Side-chain changes in a minibinder against a DUF664 protein

A binder that covers a mixed surface must bury greasy side chains without stranding the polar groups beside them. This was the problem posed by a DUF664 domain-containing protein from Rossellomorea marisflavi, whose site combined aromatic rings, aliphatic patches, acidic side chains and accessible loop backbone. Every structure and effect described here came from computational prediction, and none was measured.

Target sequence: MIDYRITRKEGFDHKIGAMISMLEHTRSVTMEEVSGISREELEYMDDPGGNTIASLLMHIAAIEFVHQIISFEERELTEEEADIWGKALNLGNPANLHYQGLEVDEYLEALQRIRSVTVSSFSQLSDQWLDEERRWGNGVSYNFFYIWYHVMEDEINHRGQIRLLRRKYRERSN

Starting binder, 63 residues: MRRPLTRAELDRYAEEAFQKEYAARREELEANGEGDVEGILNFFELDYLAMRPLARKKVREAQ

Folding the sequences together gives this model.
């Protein structure tokens, strides 16, 4: 059952806990959207080379992972990390061909494994960390709060794409 | 087979490729009337910097 309360989290600072609560709600709706769907639906392409639901789920995990690296560690990916996540990050047919033969729960488990690192890292951070600023190459400031808002925003956007694929899948026989 | 590119050459070619993609992406976003072109491009650059090993790999494979 989806929880419609954005709440503080025990063991976390107030803004950190609210950010986690929002990320968890967003994830709960994503999980409900894809709950119980078959491999056939997961791997469905509406057009040749169009992203599949499986690829989009792994993309959501990969984007969260990259922003862990950007914000928590402030470094580029290693070559090993790039090899693991590169297809999910870039999408397209390489991702579609790679992410086959798995059940939906395996994708949800991957999302949870990445999320567990996010939550563990947040437990060691303060609300003041969210207000820390960095600069893009053009000199404009952002803060880590905006990074994690963006992670949530990206999942919501891709969940919309997943919904469209699900509709197209249901209508494919008509 | 040509000689392997150095790390500095890989970074330079990756940066050149990125700058072309950045310019093309800006033109596309502006043509589509996107409401936050600068925000999209800012994340595009930040993500590229984090994913430079992928950009270098792409340059090597084009070799």
């Amino acid at each position: 059952m989806i929880d419609y309360r954005i709440t503080r989290k025990e063991g976390f600072d107030h803004k950190i806990g609210a950010m986690i609560s929002m990320l968890e709600h967003t994830r709960s709706v994503t999980m409900e959207e894809v709950s119980g769907i078959s491999r056939e639906e997961l791997e469905y392409m509406d057009d040749p080379g169009g992203n599949t639901i499986a690829s989009l789920l792994m993309h959501i995990a990969a984007i969260e992972f990259v922003h862990q690296i950007i914000s928590f560690e402030e470094r580029e990916l290693t070559e090993e990390e790039a090899d693991i996540w590169g297809k999910a990050l870039n999408l397209g047919n390489p991702a579609n061909l790679h992410y086959q033969g798995l059940e939906v729960d395996e994708y949800l488990e991957a999302l949870q494994r990445i999320r567990s690192v996010t939550v563990s890292s947040f437990s060691q951070l303060s609300d003041q960390w969210l207000d820390e600023e960095r600069r893009w190459g053009n000199g404009v400031s952002y803060n880590f709060f905006y990074i994690w808002y963006h992670v949530m925003e990206d999942e919501i956007n891709h969940r919309g794409q997943i919904r469209l694929l699900r509709r197209k899948y249901r209508e494919r026989s008509n | 087979m040509r000689r392997p590119l150095t790390r500095a050459e890989l970074d330079r070619y990756a940066e050149e490729a990125f700058q072309k993609e950045y310019a093309a992406r800006r033109e596309e976003l502006e043509a589509n009337g996107e409401g936050d072109v600068e925000g999209i491009l800012n994340f595009f650059e930040l993500d590229y910097l984090a994913m430079r090993p992928l950009a270098r790999k792409k340059v090597r494979e084009a070799q």

The binder's second helix supplied nearly all of the starting interface. Its earlier turns lay against the target's W136, the following loop and nearby helices, while its later turns ran along the target from E76 to L89. Each trial altered the best design so far, called the incumbent, and was compared with it. Changes were always made in the binder, and the contact partners named below belong to the target.

Trial 1 was N42W. The binder's asparagine had packed against target W136, hydrogen bonded to it through backbone, and made another hydrogen bond to N138. Predicted binding was far weaker, and the model could not place the binder reliably. The large indole probably could not reproduce the small amide's fit beside the loop.

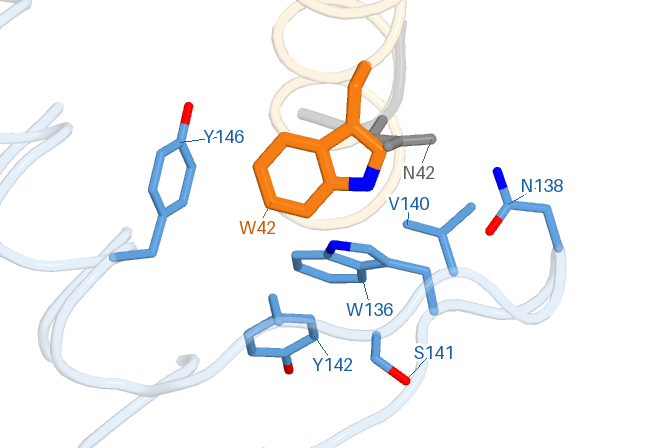
N42W near target W136, N138 and Y142, with the old side chain gray, the new one orange and target residues blue. Only one of the repeated predictions is pictured each time, with dashes for its possible hydrogen bonds; the description keeps to bonds found in a majority of the models.

Trial 2 made N42D, exchanging the amide that met target W136 and N138 for a carboxylate. Computed binding went down sharply, with no dependable pose. Aspartate is almost the same size as asparagine, so bulk alone seemed an insufficient explanation at this position. Neutrality, or the ability to donate a hydrogen bond, may also have mattered.

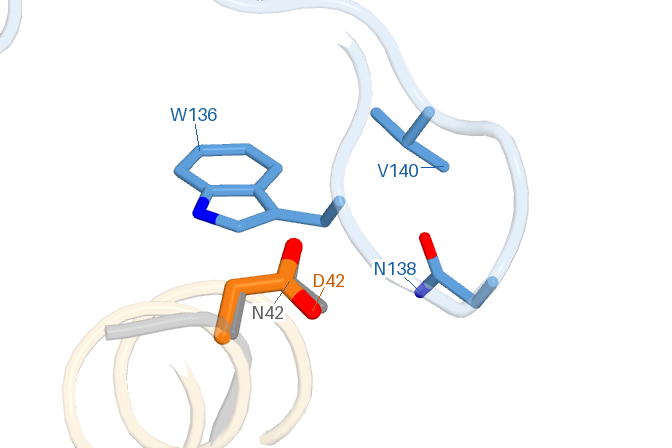
N42D laid onto the earlier design's pose, beside target W136, N138 and V140.

In trial 3, E38H replaced a binder glutamate that only brushed target N138. The variant ranked far lower and its placement was uncertain. So faint a starting contact did not explain the size of the effect.

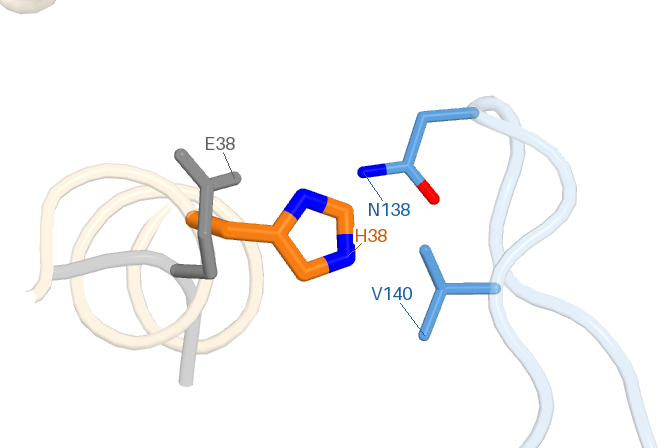
E38H with target N138 and V140.

Trial 4 combined N42Y with E45S. The asparagine had engaged target W136 and N138, and the glutamate had hydrogen bonded to the backbone of G137. The pair underperformed badly in silico, yielding no trustworthy complex. Both links to the loop may have been disturbed, but their contributions could not be separated.

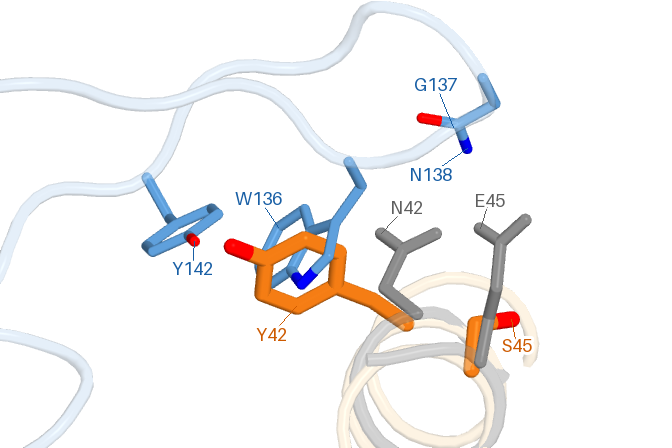
N42Y and E45S overlaid on the earlier pose, with target W136, G137 and N138.

Trial 5 tested N42S, shortening the side chain that had lain on target W136 and bonded to N138. Predicted binding was much weaker, and the docking was unreliable. Being small and polar was apparently not enough, which suggested that the amide's particular reach and bonding pattern suited this spot.

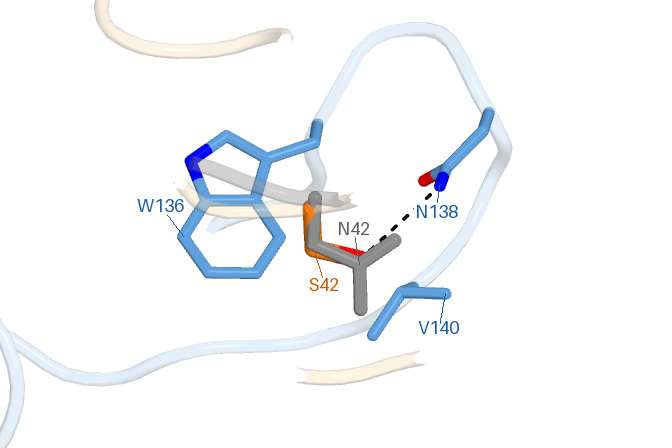
N42S beside target W136, N138 and V140.

Trial 6 paired R7S, at a first-helix arginine that formed a salt bridge with target E76, with N42K, at the partner of target W136 and N138. Computed binding fell steeply and no convincing arrangement emerged. The lysine result was consistent with a need for asparagine, although losing the arginine could also have contributed.

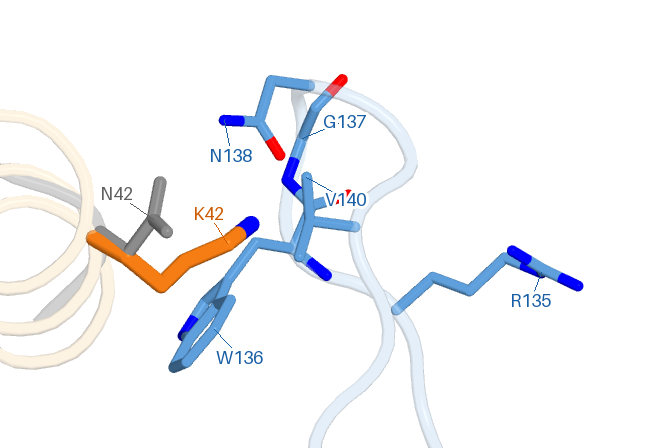
N42K placed on the earlier pose, near target R135, W136 and N138.

Trial 7 introduced M51R and L54P. The methionine had rested on target L89, and the leucine on A82 and G86. This design ranked far below the incumbent, without a credible pose. Proline lacks the backbone NH that a helix needs, and arginine brought charge to a greasy contact, so either could have been responsible.

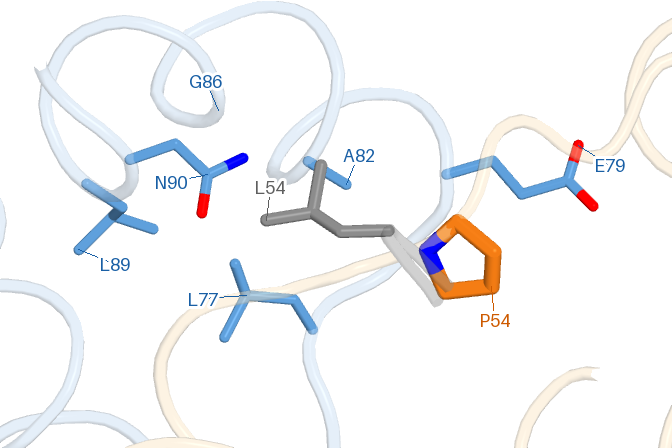
L54P superimposed on the earlier pose, with target A82, G86 and L89.

Trial 8 was E45I alone, at the glutamate that bonded to the backbone of target G137. Predicted binding weakened greatly, and the binder's position was left in doubt. An isoleucine side chain cannot hydrogen bond, so the loss of that link was a plausible cause.

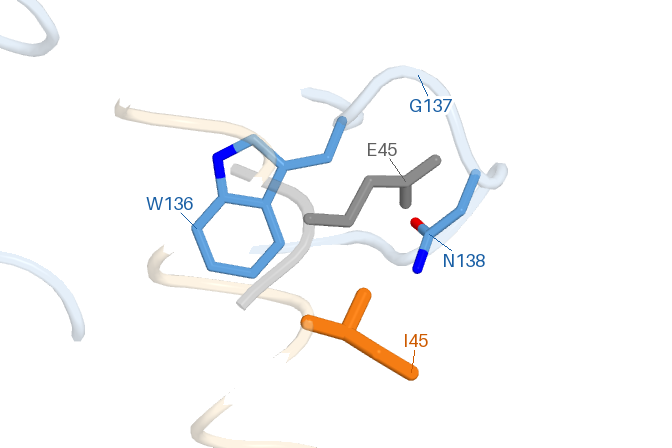
E45I next to target W136, G137 and N138.

Trial 9 made two conservative changes, E45D and R56K, at the binder residues that met the backbone of target G137 and the carboxylate of E76, respectively. The variant heavily underperformed in silico, with no reliable placement. Both charges were preserved, which suggested that reach or geometry mattered at one or both positions.

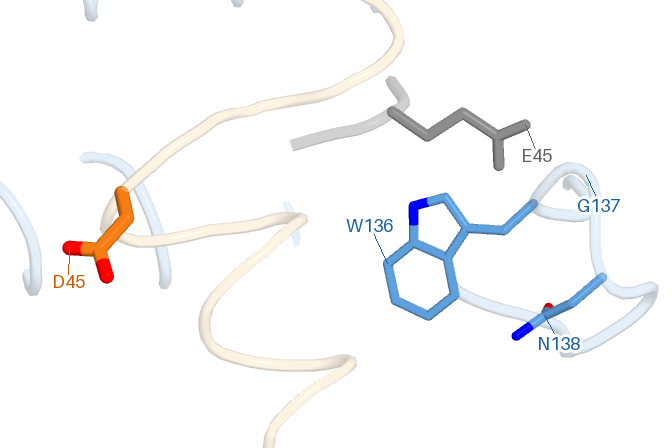
E45D mapped onto the earlier pose, beside target W136, G137 and N138.

Trial 10 combined L49N and A50I. The leucine had grazed target E76, while the alanine had packed on I70 and shared a backbone-to-backbone hydrogen bond with L77. Computed binding went down. The asparagine still only grazed E76, whereas the isoleucine kept the backbone bond and packed on target I69, I70, E76 and L77. Binder R60 also gained a salt bridge with E79. However, binder F43 lost target I147, L46 lost Y142, and D47 lost its hydrogen bond to H67. The added bulk may have shifted the helix, trading distant contacts for local ones, though neither change was tested alone.

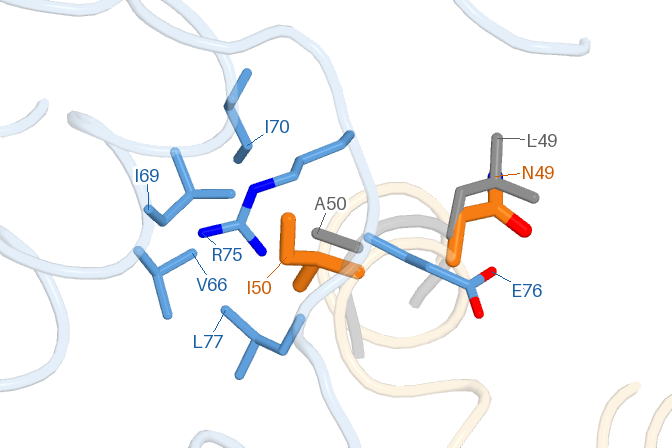
A50I and L49N with target I69, I70, E76 and L77.

Trial 11 was L54Q, at the leucine that lay against target A82 and G86. Predicted binding was stronger, and this design became the incumbent. The glutamine hydrogen bonded to target N90. Elsewhere, binder M51 added packing on A82 and R60 formed a salt bridge with E79, while L46 lost contact with Y142. Glutamine likely suited the position because it favors helices and could reach a polar partner, leaving the methionine to cover A82.

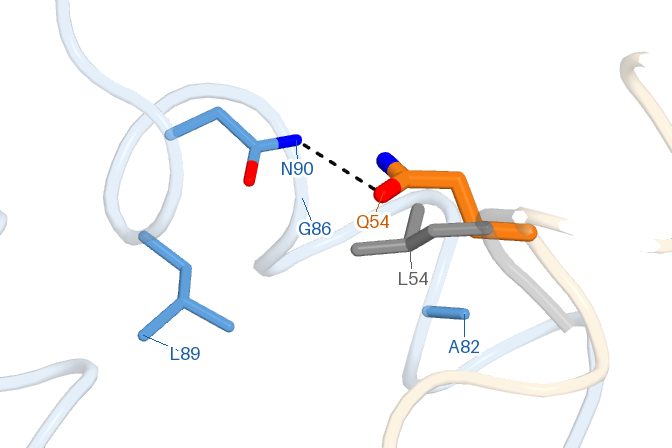
L54Q among target A82, G86, L89 and N90.

Trial 12 added F43T and E45R to the new incumbent. The phenylalanine had packed among target W136, Y146, I147 and H150, and the glutamate had bonded to G137. The design ranked much lower, and no pose could be trusted. Threonine may have underfilled the aromatic pocket, while arginine could not accept a hydrogen bond as glutamate could. Either might account for the result.

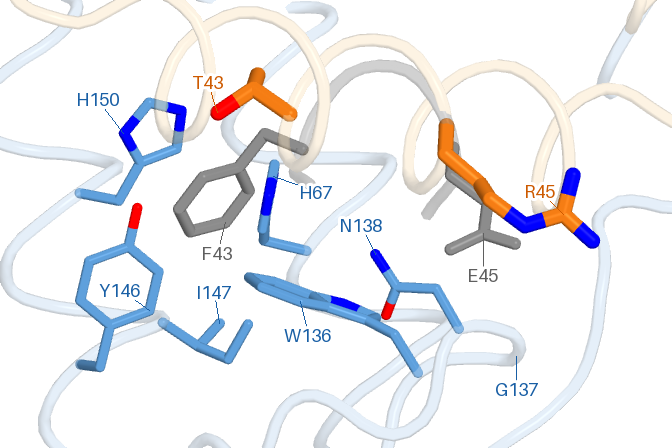
F43T and E45R with target W136, G137, Y146 and H150.

Trial 13 tried F43M, replacing the ring that contacted target W136, Y146, I147 and H150. Computed binding was essentially unchanged, and the incumbent stayed. Methionine packed on target H67, W136 and H150, and binder L46 regained Y142. A flexible hydrophobic side chain of similar size could apparently stand in for the ring.

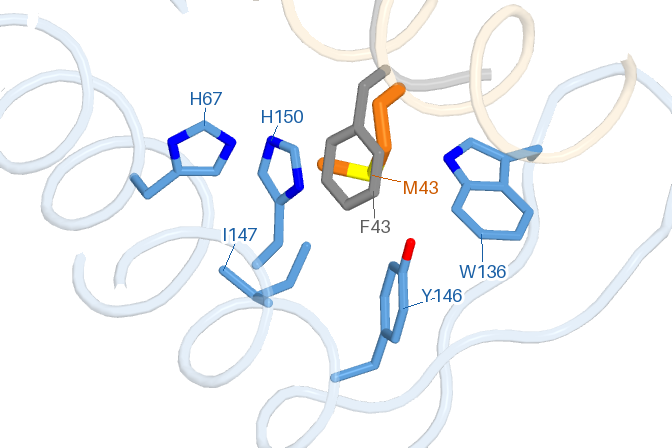
F43M with target H67, W136, Y146 and H150.

In trial 14, P53R replaced the proline that nestled against target E76, T78 and E79. Predicted binding was far weaker, with no well-determined complex. Nearby acids were thus not enough to make arginine useful. Proline's compact ring, or the shape it gave the helix, may have been needed to fit this loop.

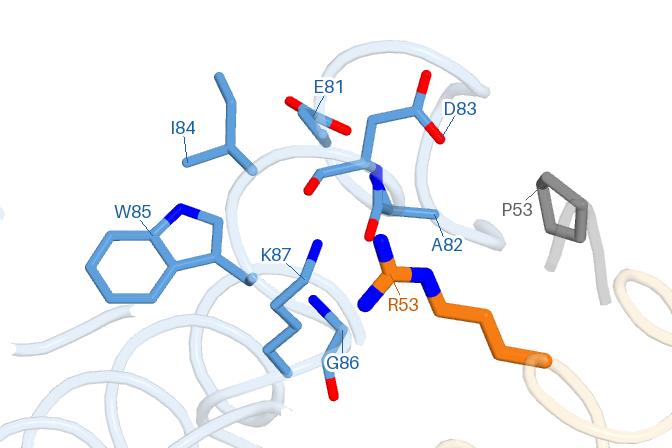
P53R laid onto the earlier pose, with target E81, A82, D83 and G86.

Trial 15 combined R7T and E45L, at the binder's salt bridge to target E76 and its hydrogen bond to G137. Computed binding dropped a long way, and the pose was uncertain. This agreed with the isoleucine result at binder position 45, but the arginine's share remained unknown.

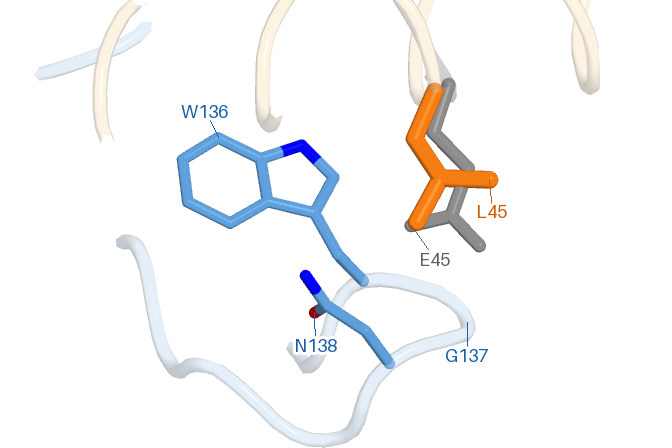
E45L beside target W136, G137 and N138.

Trial 16 made F43W and R56Y. The phenylalanine had occupied the pocket of target W136, Y146, I147 and H150, and the arginine had paired with E76. The variant ranked far lower. Tryptophan kept those pocket contacts, added H67 and hydrogen bonded to Y146, but the tyrosine found no steady partner. Binder R7 also lost its salt bridge with E76, and A50 lost its packing on I70. Leaving E76 without its arginines may have outweighed any gain in the pocket, or the larger ring may have displaced the helix.

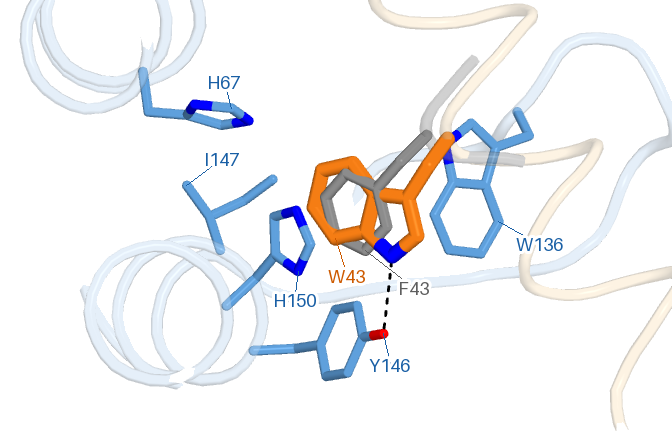
F43W with target H67, W136, Y146, I147 and H150.

Trial 17 joined I40A and D47Y. The isoleucine had no lasting target contact, and in the incumbent the aspartate only skimmed target I63, V66, H67 and I70. Predicted binding was far stronger, and both changes were kept. The tyrosine packed on target I63, V66 and H67 and hydrogen bonded to H67 and H150, while binder A50 lost its packing on I70. The alanine still had no steady partner. A ring covering the hydrophobic patch, with a hydroxyl available to the histidines, offered a likely explanation, but no variant isolated it from I40A.

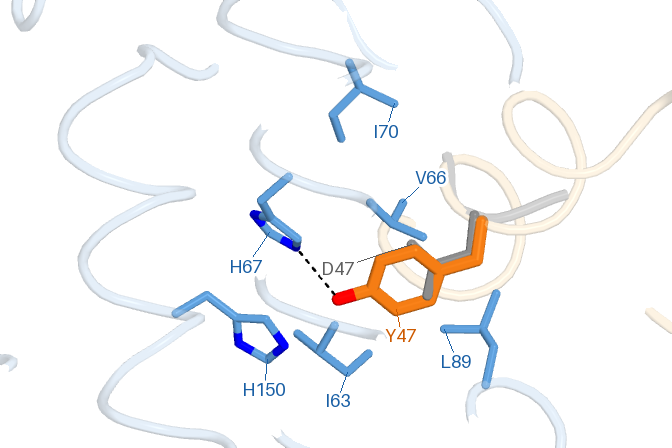
D47Y with target I63, V66, H67 and H150.

The best design overall carried I40A, D47Y and L54Q. It far outperformed the starting binder in silico, and its interface was predicted with confidence.

Final binder: MRRPLTRAELDRYAEEAFQKEYAARREELEANGEGDVEGALNFFELYYLAMRPQARKKVREAQ

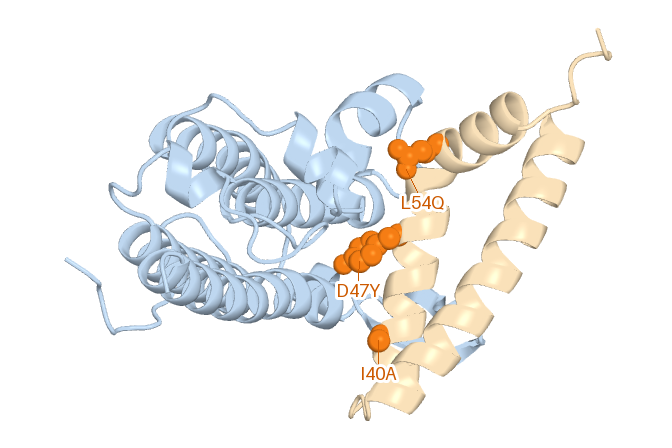
The whole final complex, with the target pale blue, the binder pale orange and side chains that differ from the start as orange spheres.

The predictions favored a helix with a hydrophobic center and closely fitted polar contacts around it. At the target's W136 to N138 segment, they favored asparagine at binder position 42 and glutamate at 45. Position 43 suited a medium-to-large hydrophobic side chain, phenylalanine or methionine, with L46 packing alongside. Tyrosine at 47, tested together with alanine at 40, matched the target's I63, V66, H67 and H150, and glutamine at 54 supplied a partner for N90.

Along the rest of the site, the favored design kept a small A50 against the backbone of target L77, P53 against the same loop, and M51 on A82 and L89. Its basic residues met target acids: R7 and R56 with E76, K57 with D83, and R60 with E79. The predictions argued against replacing binder N42, E45 or P53, and against histidine at 38. Less certainly, since these changes came in pairs, they disfavored bulk at 50, threonine at 43, proline at 54 and removal of the arginines facing target E76.